# Mutating a helical minibinder against a Gimesia protein

The target was a carboxypeptidase regulatory-like domain-containing protein from Gimesia, and the starting design was a three-helix minibinder of 87 residues.

Target sequence: MRQIQILKPGSLRSFFNSKLSLMLVAVLLLTGCEASLETPEKPDDNATVSGTVTLNGKPVTTGQVGFFSLKFGMAGQAELNGEGKFTLPDPIAPGEYRIYFITDNGQPPGGMPAKYMSETSSDYTVPVQPSANQVSIDIKS

Starting design: SEEVKRRYAKALDAIFEYHRDEIERIFRKSGLSEEIKRAVREQLEKIKEKYEREIEKANSVAEYREVIREQAEALRALVEEVEKLAQ

Computed backbone of the complex, before any changes:
């Protein structure tokens, strides 16, 4: 329905519906991001995640692995141990996540494609279920 | 550091673009008035500007992550309202 006619005079019903709808939209939009408004419905953070990272079959043993959702934002990151294992410190919401890596100098570990060094360029996704997740992240160069 | 902050700022932008694109998809399939679409686009700009300021003020990874989380929540709230209006 086009709202351009919500400002037409001459009808009590039209006047009520149009003016109320426009005022409600304006109030919610003008105050929604800066005021204490209803938090949108989001799945509970009930998924635990741990796993392993390999690059061409070898464990990635330095730096951090991160989980990024375009829908929910940054969900978590964890250090990789000497066996290439990680555990996210907190549960996260179930969903699809991009995997990315963080190193002290910003450079890929030997042989890792550079696209995996950023949340915005990575195309490696994993599904996260509302349960305990053990993921195997295998990067090929 | 500034490199880490830059990474989080890029993630903030990607989240914004994702939700803006979702809203524009709803607009293409809806009968919403141009007045409502304009108001929503103005709100999108306000959210963008707010969280660009917030990320600039942030001084730790914990703060960067909080800014990103808050923007995602605000954007999801706006998407939900647009969905209701489009019904």
């Amino acid at each position: 329905m086009r709202q351009i006619q919500i400002l037409k005079p001459g009808s009590l019903r039209s006047f009520f519906n149009s003016k109320l709808s426009l005022m409600l939209v304006a109030v919610l939009l003008l105050t929604g991001c800066e005021a204490s408004l209803e938090t949108p419905e989001k799945p509970d953070d009930n998924a635990t995640v741990s796993g392993t990272v390999t690059l061409n079959g070898k464990p990635v043993t330095t730096g951090q692995v991160g989980f990024f959702s375009l829908k929910f934002g940054m969900a978590g990151q964890a250090e990789l141990n000497g066996e290439g294992k990680f555990t996210l410190p907190d549960p996260i919401a179930p969903g699809e996540y991009r995997i990315y890596f963080i190193t002290d100098n910003g450079q890929p570990p030997g042989g890792m494609p550079a696209k995996y060094m950023s949340e915005t360029s990575s195309d490696y996704t994993v599904p996260v279920q509302p349960s305990a997740n053990q993921v195997s992240i295998d990067i090929k160069s | 550091s500034e490199e880490v902050k830059r990474r989080y700022a890029k993630a903030l932008d990607a989240i914004f673009e994702y939700h803006r694109d979702e809203i524009e998809r709803i607009f293409r399939k809806s009968g919403l008035s141009e007045e409502i679409k304009r108001a929503v686009r103005e709100q999108l700009e306000k959210i963008k500007e707010k969280y660009e300021r917030e990320i600039e003020k942030a001084n730790s990874v914990a703060e960067y992550r909080e800014v990103i989380r808050e923007q995602a929540e605000a954007l999801r709230a706006l998407v939900e309202e647009v969905e209701k209006l489009a019904q």

All structures and mutation effects here were inferred from computational predictions, and none was measured.

The binder's first helix lay across a largely hydrophobic patch. Its Tyr8, Ala11 and Ile15 covered target Met74, Phe68 and Leu70, while its Tyr18 and His19 met the target loop carrying Leu70 and Lys71. Binder Arg7 formed a salt bridge with target Glu119. On the third helix, Ala72, Glu73, Arg76 and Ala77 gathered around target Phe72 and Pro40, and binder Leu85 reached target Val25. The second helix rested Ile47 and Lys50 against target Cys33 and Glu34. Each mutant was built from, and compared with, the best design so far, called the incumbent.

1. Were the binder to take on R7K+A14E, the predicted result would be a large loss of binding. Binder Lys7 kept the positive charge but gave up the salt bridge to target Glu119, only grazing target Thr120. Binder Glu14, like the alanine before it, just brushed target Leu70. Lysine lacks arginine's reach and broad hydrogen-bonding head, so the broken bridge was a plausible cause.

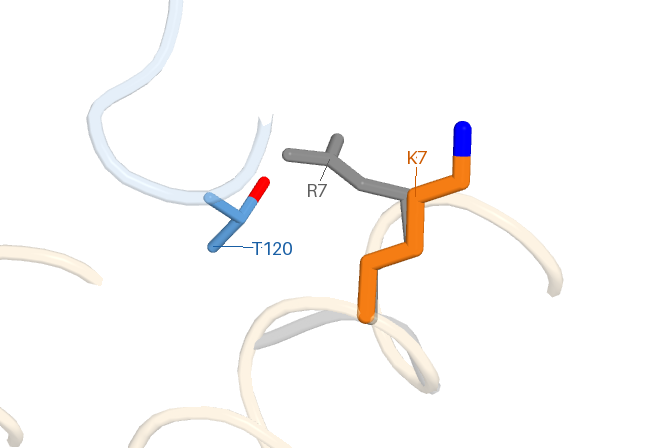
R7K near target Thr120, with the old binder laid onto the new pose, the old side chain gray, the new one orange and the target blue. The close-ups each come from a single predicted structure, whose polar contacts are dashed; the text counts only contacts that most of the models share.

2. A14Y+I36Y+E81W on the target: probable impairment, by the prediction. Binder Tyr14 only skimmed target Leu70 and Arg98, binder position 36 still had no lasting contact, and binder Trp81 lost the glutamate's faint touch on target Leu28. The binder shifted, parting its Arg7 from target Glu119 and its Tyr8 from target Met74. The added rings apparently bought little to offset those losses.

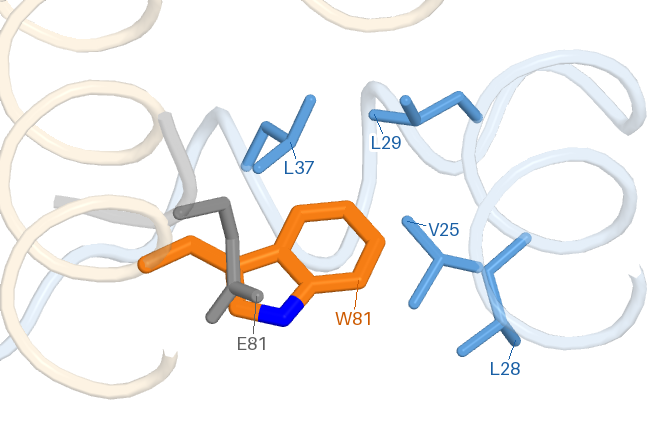
E81W with target Val25, Leu28, Leu29 and Leu37.

3. My read on the prediction for R7V+Y18Q+A74I: probably a large loss in affinity. The mutant could not be placed reliably, so only the old contacts offered clues. Valine could not replace the charge that binder Arg7 presented to target Glu119, and glutamine lacked the ring that binder Tyr18 laid against target Leu70 and Lys71. Binder Ala74 had scarcely met target Cys33. Any of the three changes could have contributed.

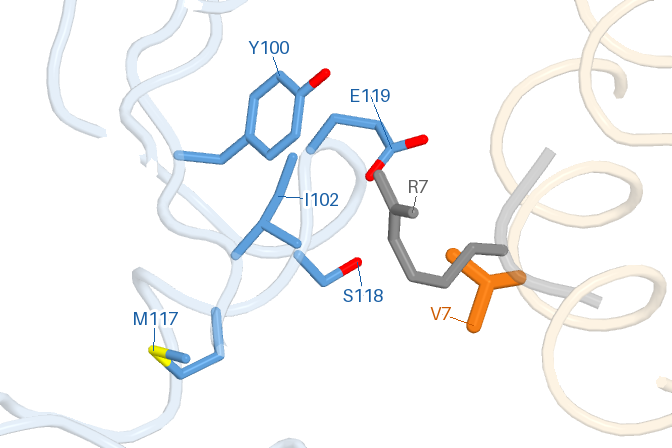
R7V with target Tyr100, Ile102, Met117, Ser118 and Glu119.

4. After R7N+L32R, the computed affinity for the target was far lower. Short, neutral Asn7 on the binder lost the bridge to target Glu119 and made only glancing contact with target Thr120. Binder position 32, in a loop, engaged the target neither before nor after. The pose moved and binder Arg65 settled against target Met74, which seemingly did not make up for the missing charge pair.

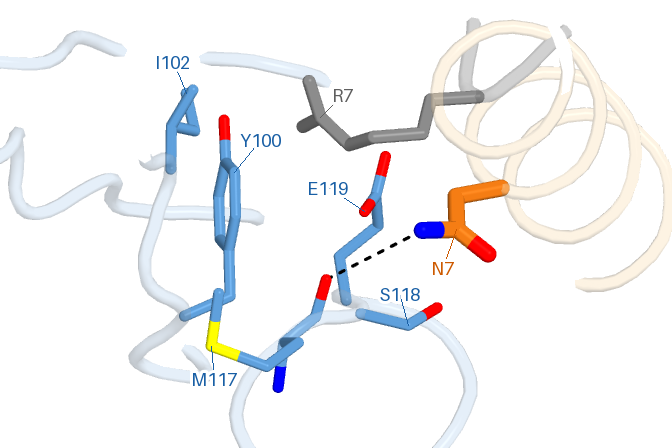
R7N with target Tyr100, Ile102 and Met117 through Glu119.

5. Under R7K+F27L+E80Q, the modelled affinity moved sharply downward. Binder Lys7 again failed to bridge to target Glu119, brushing target Ser118 and Thr120 instead, and binder position 27 stayed out of the interface. In the altered pose, the binder's Gln80 leaned on target Pro40, its Tyr8 hydrogen-bonded to target Glu119, and its Arg65 met target Met74. That these gains fell short suggested that target Glu119 needed a charged partner.

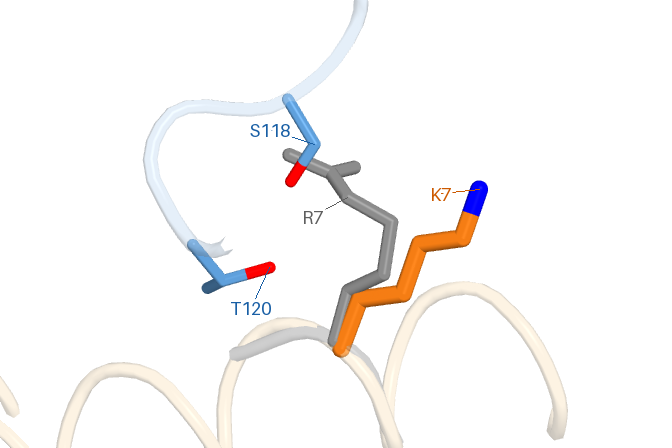
R7K near target Ser118 and Thr120, with the old binder overlaid on the new pose.

6. On this prediction, R7T+A11G+A77S would make binding much weaker. No trustworthy pose emerged. In the incumbent, binder Arg7 had paired with target Glu119, while binder Ala11 and Ala77 had sat against target Phe68 and Pro40, respectively. Threonine removed the charge, glycine removed a methyl group and tends to loosen helices, and serine made a nonpolar contact more polar. Their separate costs could not be told apart.

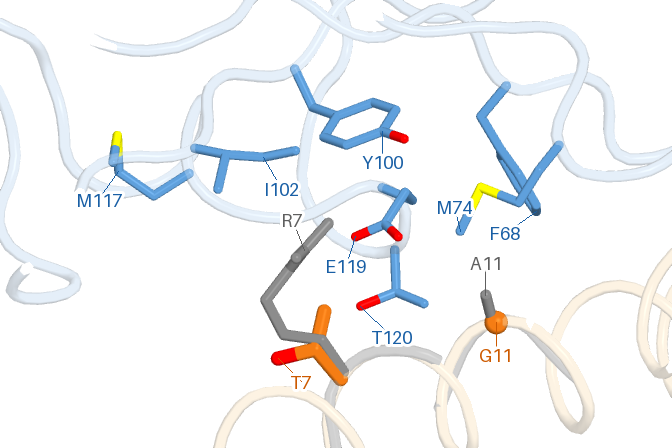
R7T+A11G laid onto the earlier design's pose, with target residues including Phe68, Met74, Glu119 and Thr120.

7. Were the binder to adopt Q43Y+I68Y+R76V, the expected result would be a loss of binding. The binder's Tyr43 and Tyr68 turned faint contacts into real packing against target Cys33 and Gly73, respectively. Binder Val76 kept target Pro40 but no longer reached target Phe72. Uncovering that ring, or placing a beta-branched residue in a helix, may have outweighed the new packing.

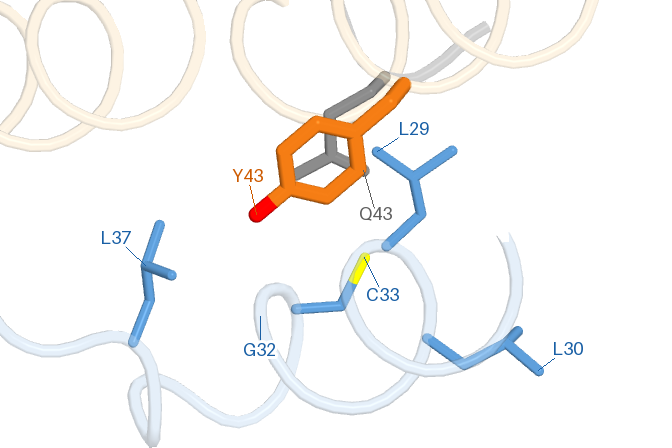
Q43Y with target Leu29, Leu30, Gly32, Cys33 and Leu37.

8. Q43L+K46Y+E73F on the target: a probable wash, as modelled. On the second helix, Leu43 lost the glutamine's light contacts and position 46 still had none. Binder Phe73 left target Pro40 for target Glu34, Thr39 and Lys42. As the pose changed, binder Arg7 and Arg65 gained packing, but binder Arg69 came close to the similarly charged target Lys42. Gains and penalties may have cancelled, and the incumbent stayed.

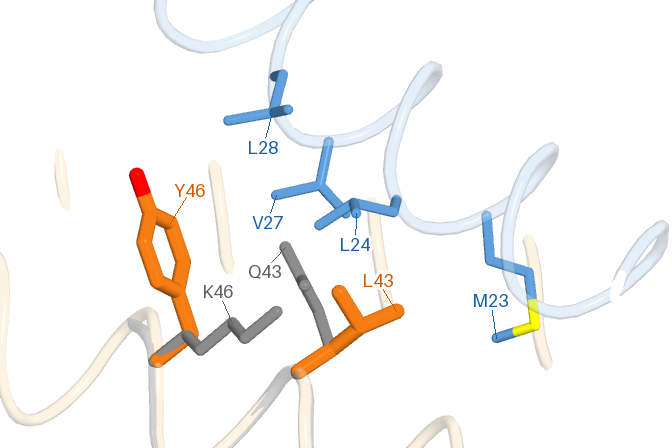
Q43L+K46Y with target Met23, Leu24, Val27 and Leu28, the old binder laid onto the new pose.

9. My read on S33N+R76L: probably no real difference in predicted affinity. Binder loop position 33 had no steady partner in either form. In a shifted pose, binder Leu76 exchanged target Pro40 for target Lys71 while staying on target Phe72. Set beside the valine mutant, this suggested that covering the ring mattered more here than carrying a charge. Neither mutation was kept.

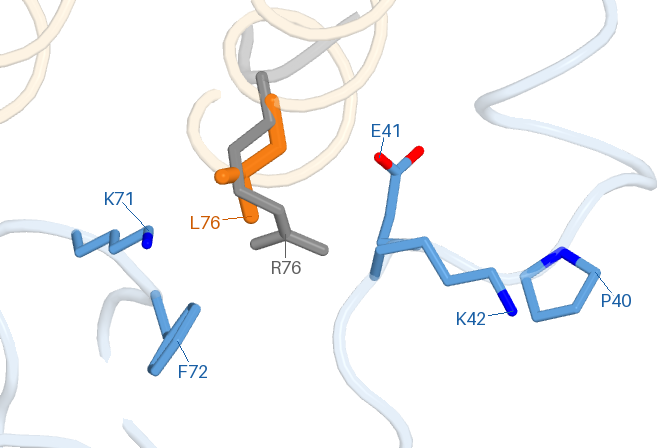
R76L with target Pro40, Glu41, Lys42, Lys71 and Phe72.

10. After A39V+R76K+E81L, the predicted affinity was much lower. The binder moved, and its Lys76 held neither target Pro40 nor Phe72. Binder Val39 swapped a faint touch on target Leu29 for one on target Val25, while binder Leu81 and Arg65 gained packing against target Leu29 and Met74, respectively. Losing target Phe72 again accompanied a poorer result, although the other changes prevented firm blame.

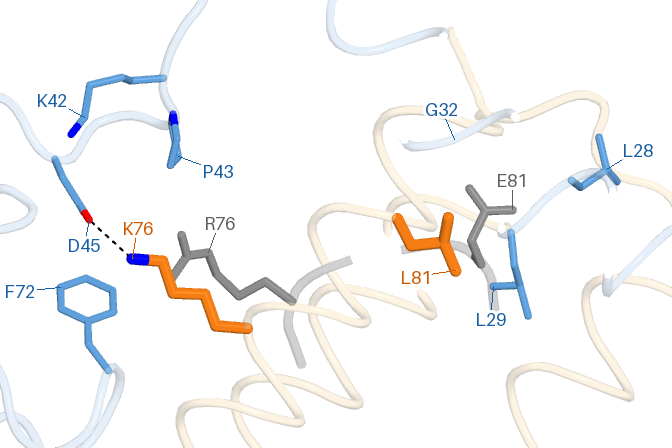
R76K+E81L with target residues including Leu28, Leu29, Lys42 and Phe72.

11. Under A14E+I15V+A39I, the computed affinity moved upward, and this mutant became the incumbent. Where alanine had merely brushed target Leu70, binder Glu14 formed a salt bridge with target Arg98 and lay against target Thr120. Binder Val15 retained target Phe68 and Leu70, and binder Ile39 firmed up the contact with target Leu29. Binder Tyr8 and Arg65 also gained packing. The new charge pair was an attractive explanation, but A14E had formed no such bridge alongside R7K, so its value probably depended on its neighbors.

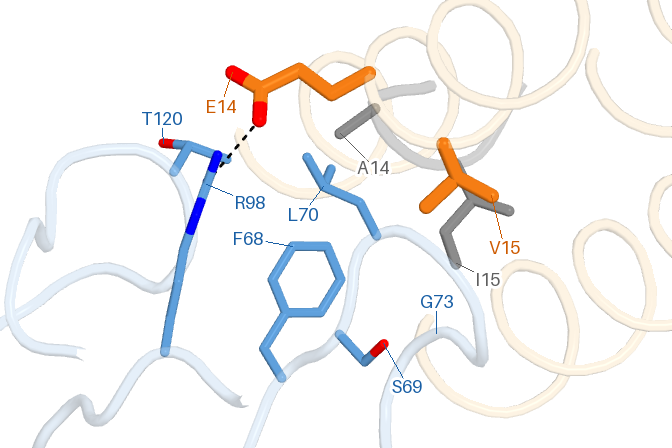
I15V+A14E with target residues including Phe68, Leu70, Arg98 and Thr120.

12. On this prediction, R69K+A72H would make binding far weaker. Binder Lys69 lost the arginine's slight contacts with target Phe72 and Met74. Binder His72 kept the alanine's contact with target Phe72 and added hydrogen bonds to the backbone of target Lys71 and Gly73. However, the binder shifted: its Val15 left target Phe68, and its Lys10 and Glu14 ceded target Thr120 to its Tyr8 and Ala11. The bulkier histidine may have levered the first helix out of place.

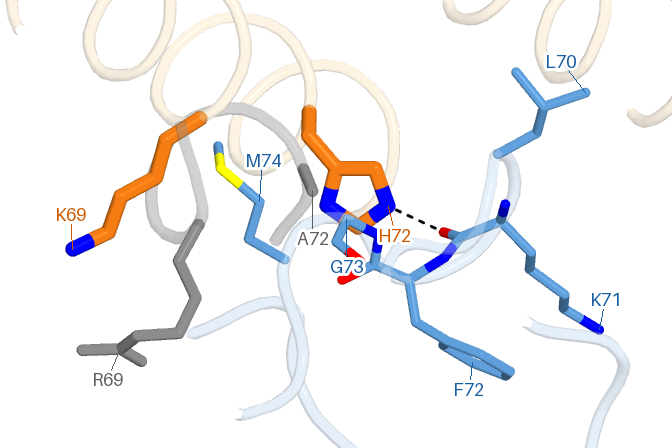
A72H+R69K with the target stretch from Leu70 to Met74.

13. Were the binder to take on A11L+E80Q, the predicted result would be an improvement in binding, and both mutations were carried forward. In the incumbent, binder Ala11 had hardly reached target Phe68, Glu119 and Thr120, whereas leucine nestled against them all. Binder Glu80 had sat near the equally negative target Glu41. Neutral glutamine packed against that residue and target Pro40, and hydrogen-bonded to the Glu41 backbone. The pose adjusted, with binder Arg65 now bridging to target Glu119, and binder Arg7 and Tyr8 replacing Lys10 and Glu14 on target Thr120. Filling a gap and relieving repulsion may both have helped, though E80Q had not rescued mutant 5.

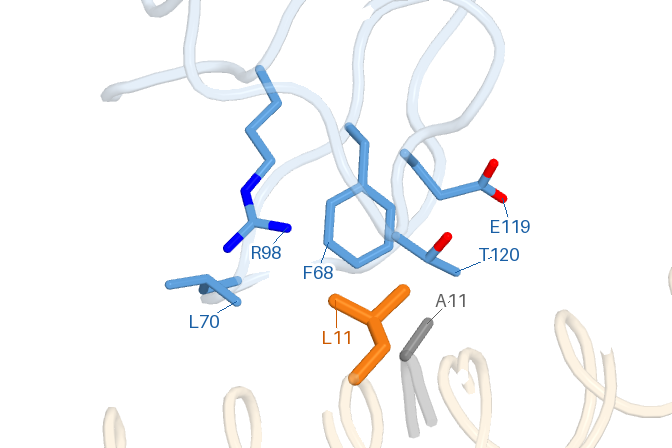
A11L with target Phe68, Leu70, Arg98, Glu119 and Thr120.

14. R7Q+F27L+V40I on the target: a probable wash in the prediction, leaving the incumbent unchanged. By now binder Arg7 simply rested against target Thr120, and glutamine did likewise. Binder positions 27 and 40 remained without steady contacts, while a shift brought binder Ala77 onto target Leu37. Replacing Arg7 was presumably tolerated because binder Arg65 had taken over the bridge to target Glu119.

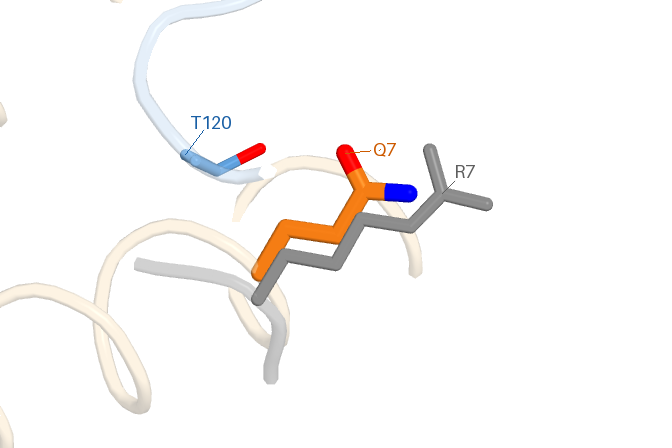
R7Q beside target Thr120.

15. My read on R7Q+E70K+E81L: probably no real difference in computed affinity, so the incumbent stood. Binder Gln7 again preserved the contact with target Thr120. Positions 70 and 81 on the third helix had no lasting target contact before or after, which probably explained why reversing one charge and removing another mattered so little.

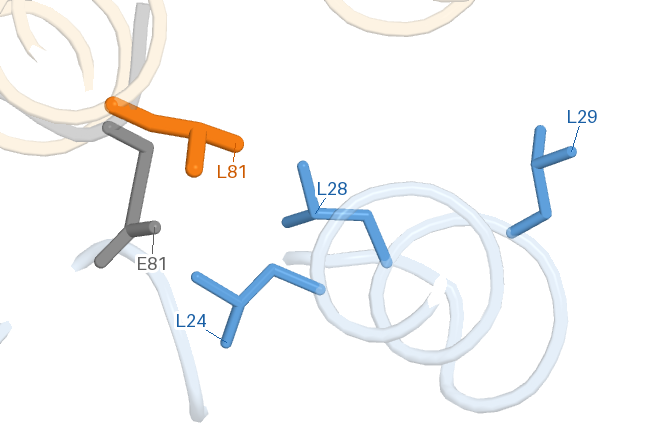
E81L with target Leu24, Leu28 and Leu29.

16. After R7Q+E81L, the expected affinity was about the same, and neither mutation was kept. Binder Gln7 stayed on target Thr120, and this time binder Leu81 lay against target Val25 and Leu29, where the glutamate had held nothing. That extra hydrophobic packing brought no evident benefit, and the contacts did not show why.

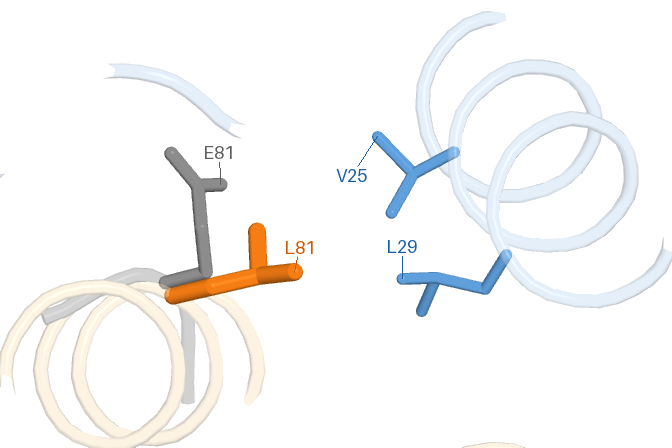
E81L with target Val25 and Leu29.

The best design overall was mutant 13, which carried A11L+A14E+I15V+A39I+E80Q relative to the start. It was predicted to bind far better than the starting design, with a confidently modelled interface.

Final design: SEEVKRRYAKLLDEVFEYHRDEIERIFRKSGLSEEIKRIVREQLEKIKEKYEREIEKANSVAEYREVIREQAEALRALVQEVEKLAQ

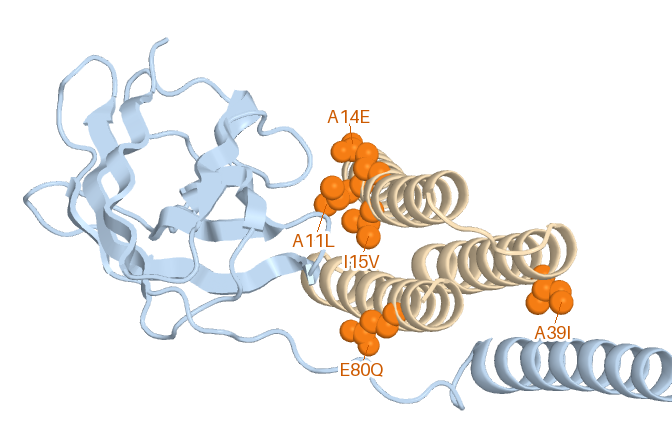
The whole final complex, with the target pale blue, the binder pale orange and the side chains that differ from the start as orange spheres.

The predictions favored a first helix with a hydrophobic center flanked by complementary charges. Binder Leu11 and Val15 covered target Phe68 and Leu70, while binder Tyr18 and His19 held the loop at target Lys71. An acid at binder position 14 paired with target Arg98. Target Glu119 was best served by an arginine, first from binder position 7 and later from 65, with binder Tyr8 adding a hydrogen bond.

On the third helix, the favored arrangement had Ile68 against target Phe68, a small residue at 72, and a side chain at 76 that stayed on target Phe72, as arginine and leucine did. Binder Glu73, Ala77 and a neutral, polar Gln80 surrounded target Pro40. Because mutations came in groups, these preferences remained inferences. The predictions argued against leaving target Glu119 without a salt bridge, crowding binder position 72, losing the contact from binder position 76 to target Phe72, or setting an acid beside target Glu41. Extra hydrophobic bulk at the binder's margins, as at positions 43 and 81, showed no predicted benefit.